# Editing a minibinder against AP complex subunit sigma

The target is AP complex subunit sigma, from Bilateria.

Target sequence: MPLGRQMQFMLLFSRQGKLRLQKWYVPLSDKEKKKITRELVQTVLARKPKMCSFLEWRDLKIVYKRYASLYFCCAVEDQDNELITLEIIHRYVELLDKYFGSVCELDIIFNFEKAYFILDEFLLGGEVQETSKKNVLKAIEQADLLQETNHCSLYAVPAQKQKLIF

Starting binder: MEIELDEEELKLLQKVIKEGHGEALLEYLKQFFYYLEKKEYDKAYEVYRKYKEKFKDKPDALKIQEIIMLKIIDKLGAFEDLQ

Every structure here is computed, and every verdict on binding comes from a prediction rather than a measurement.

## Round 1: Y45S

Tyr45, in binder helix 3, hydrogen-bonds to the target's Asp107 and Asn111 and packs against Asp107 and Phe110. Can serine do the same job?

Result: The edit is predicted to be strongly deleterious, leaving no reliable pose. Serine keeps a hydroxyl but probably lacks the reach and packing surface of the ring.

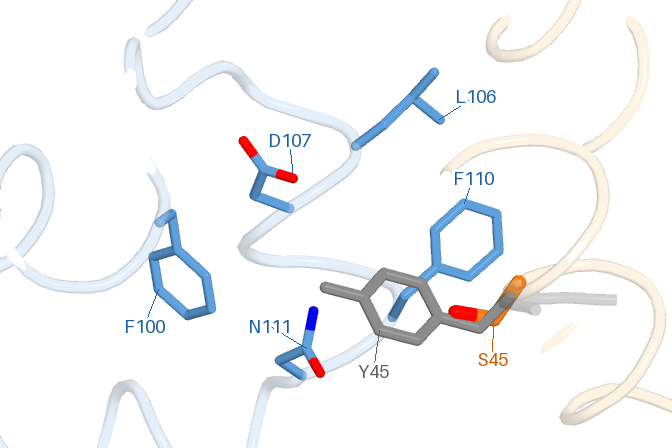
Y45S near Asp107, Phe110 and Asn111, with the old side chain gray, the new one orange and target residues blue. The close-ups each come from a single predicted structure, whose polar contacts are dashed; the description keeps to bonds found in a majority of the models.

## Round 2: K52R

Binder Lys52, also in helix 3, forms a salt bridge with the target's Asp107 and hydrogen-bonds to the Ser102 backbone. What does arginine change?

Result: The swap is predicted to be beneficial and becomes the baseline. Arg52 keeps those contacts and also bonds to the target's Gly101 backbone, likely because its guanidinium group can serve several acceptors at once.

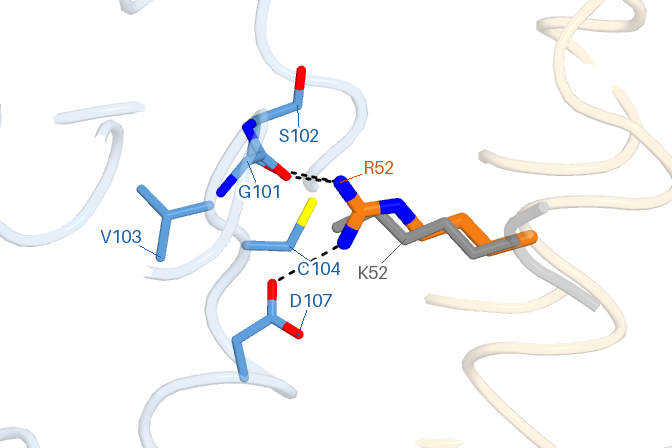
K52R beside target Gly101, Ser102 and Asp107.

## Round 3: E4V

Glu4, in the binder's N-terminal loop, packs and pairs with the target's Lys161. What happens without its charge?

Result: The predicted effect is neutral, so the baseline stays. Val4 finds no lasting partner and binder Met1 leaves the target's Phe166, suggesting that these contacts contribute little.

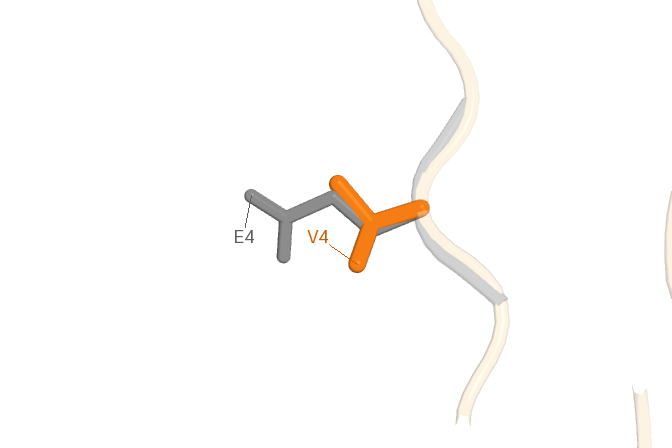
E4V, with the old binder laid onto the new pose.

## Round 4: L5F, L36A, D74V

Binder Leu5 makes a backbone hydrogen bond with the target's Gln162, Leu36 in helix 2 rests on Phe110, and Asp74 in helix 4 touches Lys18 and pairs with Arg20. How do these nonpolar replacements fare?

Result: Together they are predicted to be deleterious and are dropped. Phe5 and Ala36 lose steady contact, and Val74 only grazes the target's Arg20. Lost packing and the lost salt bridge may both matter.

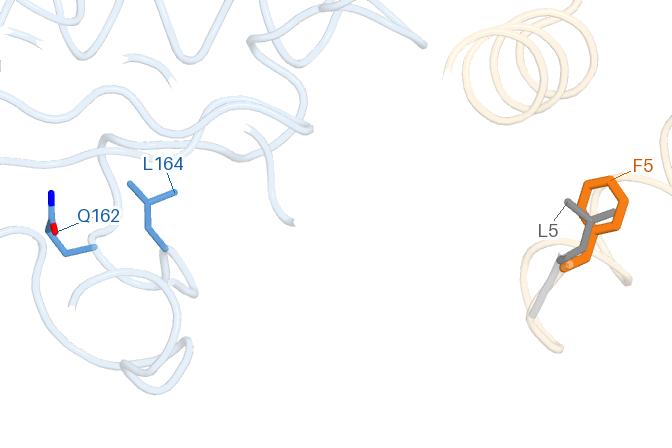
L5F near target Gln162 and Leu164.

## Round 5: L82W

Leu82, in binder helix 5, lies against the target's Phe112. Does a larger side chain make a difference?

Result: Tryptophan is predicted to be neutral and is not kept. It covers the target's Arg20 and Tyr116 as well as Phe112, so more contact need not mean better predicted binding.

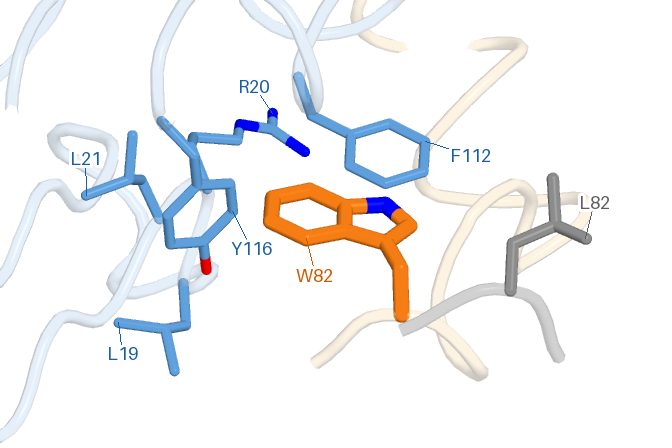
L82W among target Arg20, Phe112 and Tyr116, with the old binder laid onto the new pose.

## Round 6: L62I, K63L, L70Y

Along binder helix 4, Leu62 packs on the target's His151, Lys63 brushes His151, Ser153 and Leu154, and Leu70 sits on Glu105 and Leu106. How does the helix take these edits?

Result: The set is predicted to be strongly deleterious, and no dependable pose emerges. Tyrosine may be too bulky at position 70, though it is not tested alone.

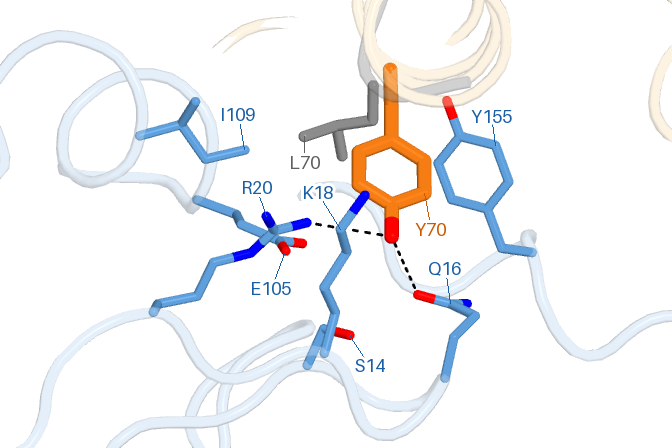
L70Y near target Arg20, Glu105 and Ile109.

## Round 7: E4Y

Binder Glu4 still forms its salt bridge with the target's Lys161. What would an aromatic ring do here?

Result: This edit is predicted to be neutral and is set aside. Tyr4 lies along the target's Lys161 and Lys163. Since glutamate, valine and tyrosine fare alike, the position seems permissive.

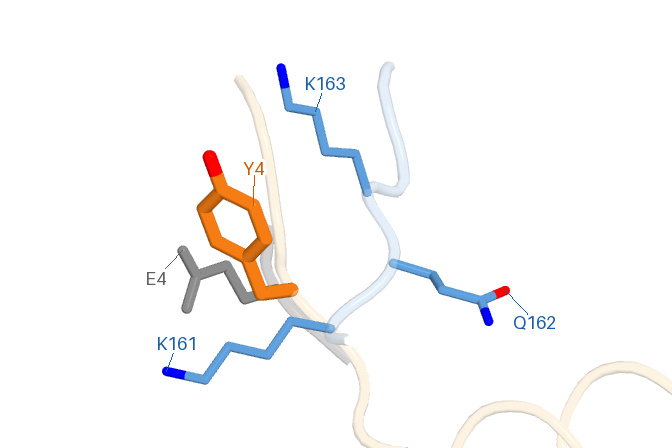
E4Y beside target Lys161 and Lys163.

## Round 8: F33Y, L62I, I68A

Binder Phe33, in helix 2, touches the target's Phe166, while Leu62 and Ile68, in helix 4, touch His151 and Leu164. How much depends on these contacts with the target's C-terminal tail?

Result: The combination is predicted to be neutral, and the baseline holds. Tyr33 stays on the target's Phe166, but Ile62 and Ala68 disengage, so their packing looks dispensable. L62I also becomes an unlikely sole cause of round 6's outcome.

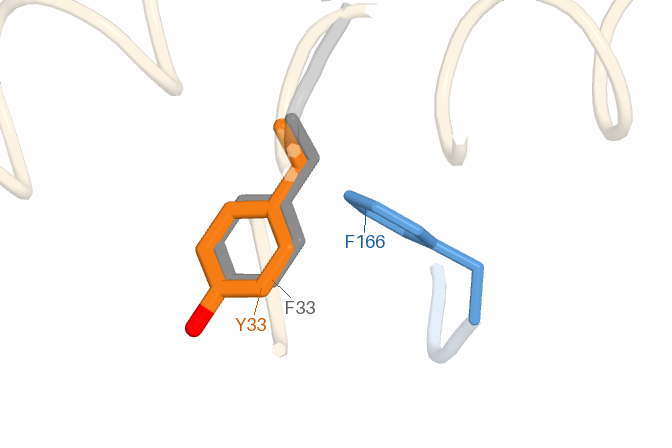
F33Y next to target Phe166.

## Round 9: D6Y, Y48L, I73S

The binder's loop residue Asp6 skims target residues Ala159 to Lys161, Tyr48 in helix 3 packs on Leu106, and Ile73 in helix 4 covers Ile109 and Phe110. What follows from replacing them together?

Result: A strongly deleterious effect is predicted, with no trustworthy pose. Polar serine facing the target's Ile109 and Phe110 is a plausible cause, but the other edits could contribute.

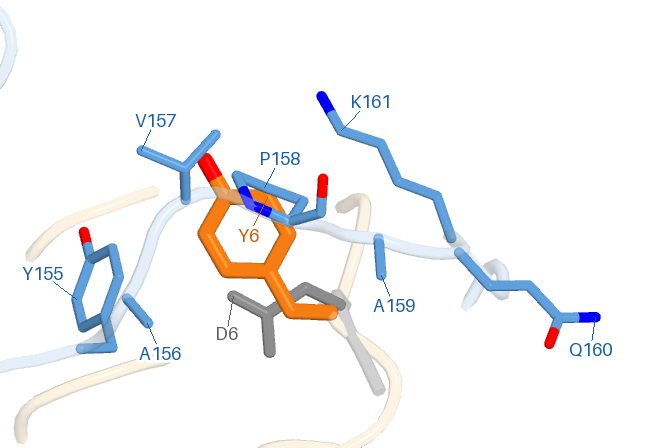
D6Y near target Ala159, Gln160 and Lys161, with the variant laid onto the earlier pose.

## Round 10: E2V, R52N, L70R

Binder Glu2 pairs with the target's Lys163 and touches Ile165, Arg52 bonds to Gly101, Ser102 and Asp107, and Leu70 rests on Glu105 and Leu106. What does rearranging the charges do?

Result: These edits are predicted to be deleterious and are discarded. Val2 merely packs on the target's Lys163, and Asn52 loses arginine's contacts. Arg70 pairs with the target's Glu105 and bonds to Gln16 but leaves Leu106. The new polar contacts apparently cannot offset the losses.

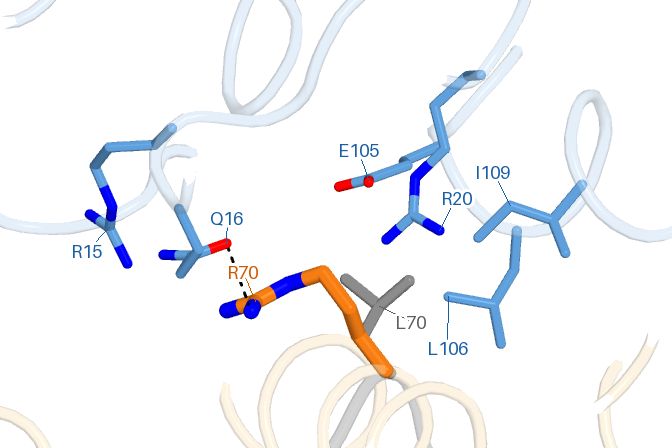
L70R among target Gln16, Glu105 and Leu106.

## Round 11: Y48A, L62V, L82Q

Binder Tyr48, Leu62 and Leu82 pack on the target's Leu106, His151 and Phe112, respectively. Can smaller or more polar residues stand in?

Result: The variant is predicted to be deleterious, leaving the baseline in place. Gln82 holds its contact, Val62 disengages, and Ala48 hardly reaches the target's Leu106. Binder Arg52 also loses its bonds to the target backbone, so a large residue at 48 may support its neighbor.

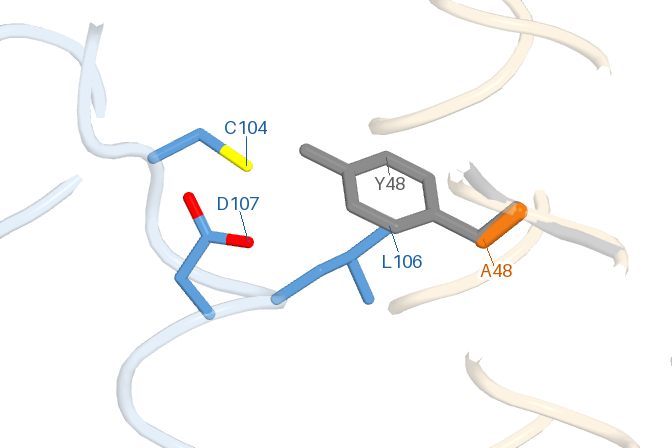
Y48A near target Cys104, Leu106 and Asp107.

## Round 12: D6T, K63R, K75Q

Binder Asp6 and Lys63 only brush the target's tail, and Lys75 in helix 4 has no regular partner. Do edits here register?

Result: They are predicted to be neutral and are not adopted. Thr6 packs on the target's Pro158, Arg63 grazes Leu154, and Gln75 stays free. These positions probably lie too far toward the edge to matter much.

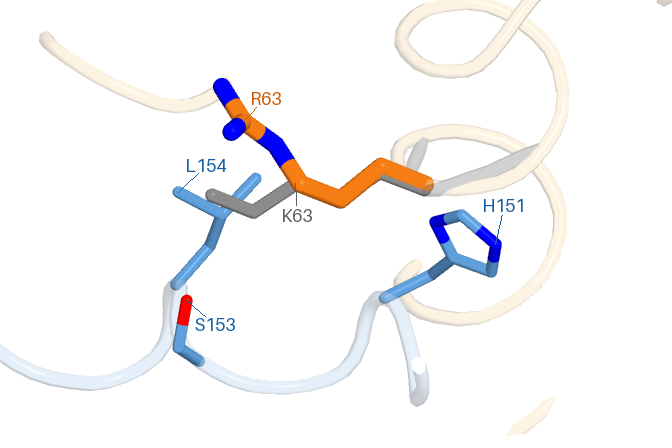
K63R near target His151, Ser153 and Leu154.

## Round 13: Y48W, E66I, E80D

Binder Tyr48 touches the target's Leu106, Glu66 in helix 4 lies on Cys104 and Leu106, and Glu80 in helix 5 has no steady partner. How will the target receive these replacements?

Result: The trio is predicted to be beneficial and forms the new baseline. Trp48 and Ile66 both pack on the target's Cys104 and Leu106, while Asp80 just reaches Lys18. A larger ring and an uncharged side chain likely suit this nonpolar patch, though no edit can be credited alone.

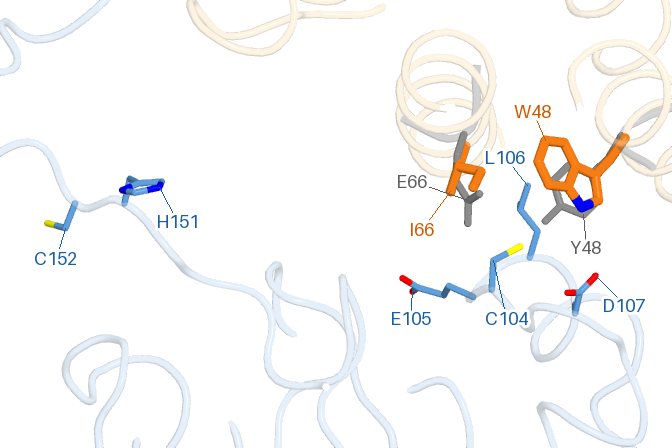
E66I and Y48W around target Cys104 and Leu106.

## Round 14: R49Y, L70K, Q83E

Binder Arg49, in helix 3, pairs with the target's Asp107, Leu70 rests on Glu105 and Leu106, and terminal Gln83 touches Arg20. What if the charges move?

Result: The prediction is strongly deleterious, so the edits are rejected. Tyr49 loses contact and Glu83 barely meets the target's Gln22, although Lys70 pairs with Glu105 and bonds to Ser69. Losing the Asp107 salt bridge and placing charge against Leu106 could both be costly.

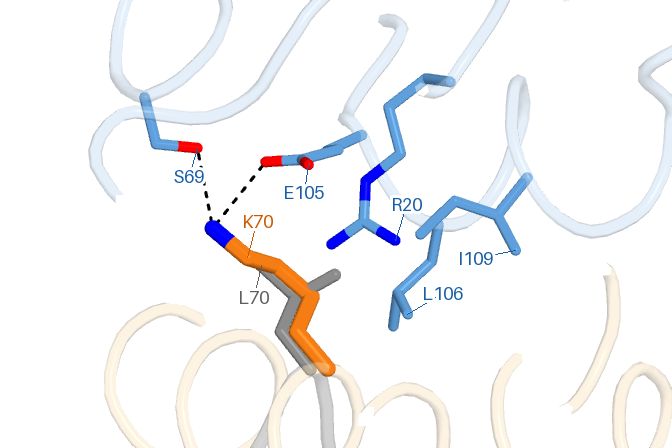
L70K near target Ser69, Glu105 and Leu106.

## Round 15: L62V, K63L, L70V

Binder Leu62 now has no steady contact, Lys63 grazes the target's Glu148, and Leu70 packs on Glu105 and Leu106. How does this version of helix 4 compare?

Result: It is predicted to be beneficial, and all three edits enter the baseline. Val62 and Leu63 only skim the target's Ile165, while Val70 adds Ile109 to leucine's contacts. Compact valine may seat the helix better, although the edits are not separated.

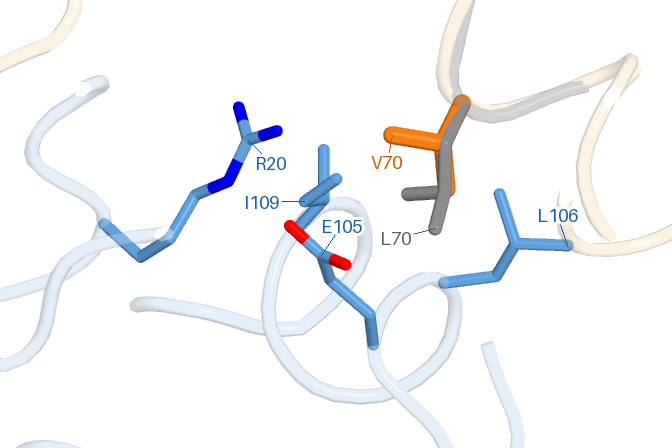
L70V with target Glu105, Leu106 and Ile109, the old binder laid onto the new pose.

## Round 16: A44G, Y45W, I73V

Binder Ala44, Tyr45 and Ile73 surround the target's Phe110. Tyr45 also bonds to Asp107 and Asn111, and Ile73 touches Ile109. What does resizing them do?

Result: The change is predicted to be deleterious and is not retained. Gly44 hardly touches the target's Phe110, Trp45 loses the Asn111 hydrogen bond, and Val73 lets go of Ile109. The fit around Phe110 probably loosens.

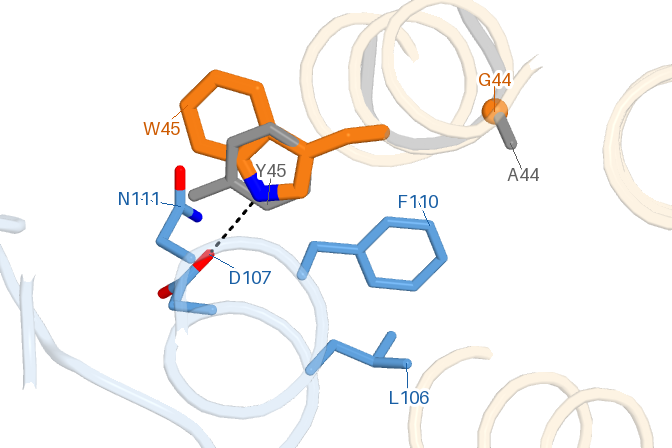
Y45W and A44G near target Asp107, Phe110 and Asn111, with the old binder laid onto the new pose.

## Round 17: Y41I, L63Y, F79D

Binder Tyr41, in helix 3, packs on the target's Phe110, Leu63 skims Ile165, and Phe79 in helix 5 spans Ile109, Phe110 and Phe112. What comes of these exchanges?

Result: They are predicted to be deleterious, and the baseline stands. Ile41 stays on the target's Phe110, Tyr63 engages Leu154 and Tyr155, and Asp79 pairs with Lys18 and Arg20. These salt bridges seem a poor substitute for the ring's hydrophobic packing.

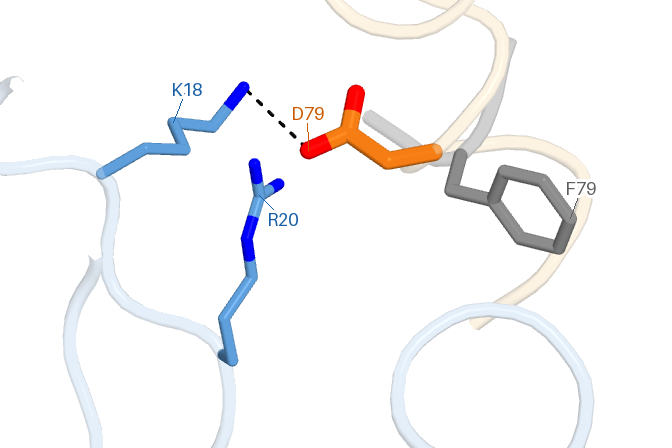
F79D beside target Lys18 and Arg20, with the old binder laid onto the new pose.

## Round 18: V70S, I73K, F79A

Binder Val70, Ile73 and Phe79 all meet the target's Ile109, and between them cover Glu105, Leu106, Phe110 and Phe112. How do serine, lysine and alanine behave there?

Result: They are predicted to be strongly deleterious, yielding no credible pose. The likely reason is that they strip away nonpolar packing and bring a charge against a hydrophobic surface.

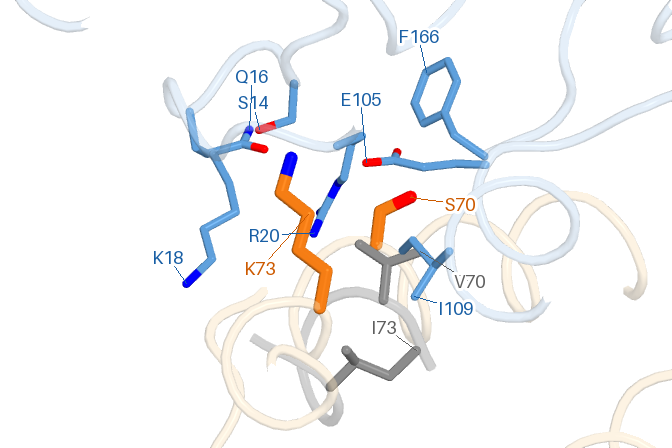
I73K and V70S near target Glu105 and Ile109, with the variant laid onto the earlier pose.

## The final design and what the target wants

The best design comes from round 15 and carries Y48W, K52R, L62V, K63L, E66I, L70V and E80D. It is predicted to bind far better than the start, with a confidently modelled interface.

Final binder: MEIELDEEELKLLQKVIKEGHGEALLEYLKQFFYYLEKKEYDKAYEVWRKYREKFKDKPDAVLIQIIIMVKIIDKLGAFDDLQ

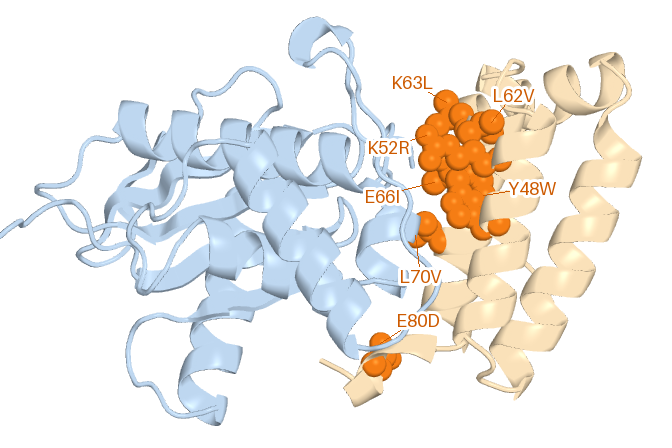
The whole final complex, with the target pale blue, the binder pale orange and side chains that differ from the start as orange spheres.

The predictions favor nonpolar cover for the target's Cys104, Leu106, Ile109, Phe110 and Phe112. On the binder, that means a large aromatic at 48, aliphatic Ile66, Met69 and Ile73, compact Val70, and Phe79 flanked by Leu82. Binder Phe32, Leu36, Tyr41 and Ala44 complete the enclosure of Phe110.

Around this patch, the models favor well-placed polar partners: binder Tyr45 for the target's Asp107 and Asn111, Arg49 for Asp107, and Arg52 for the Gly101 and Ser102 backbone. In the final model, binder Asp74 and Asp80 also pair with the target's Arg20 and Lys18.

Contacts with the target's tail appear to matter less. The predictions disfavor serine at binder position 45 and, judging from combined edits, shrinking 48, 73 or 79, or putting charge at 70, 73 or 79, even where a new salt bridge forms.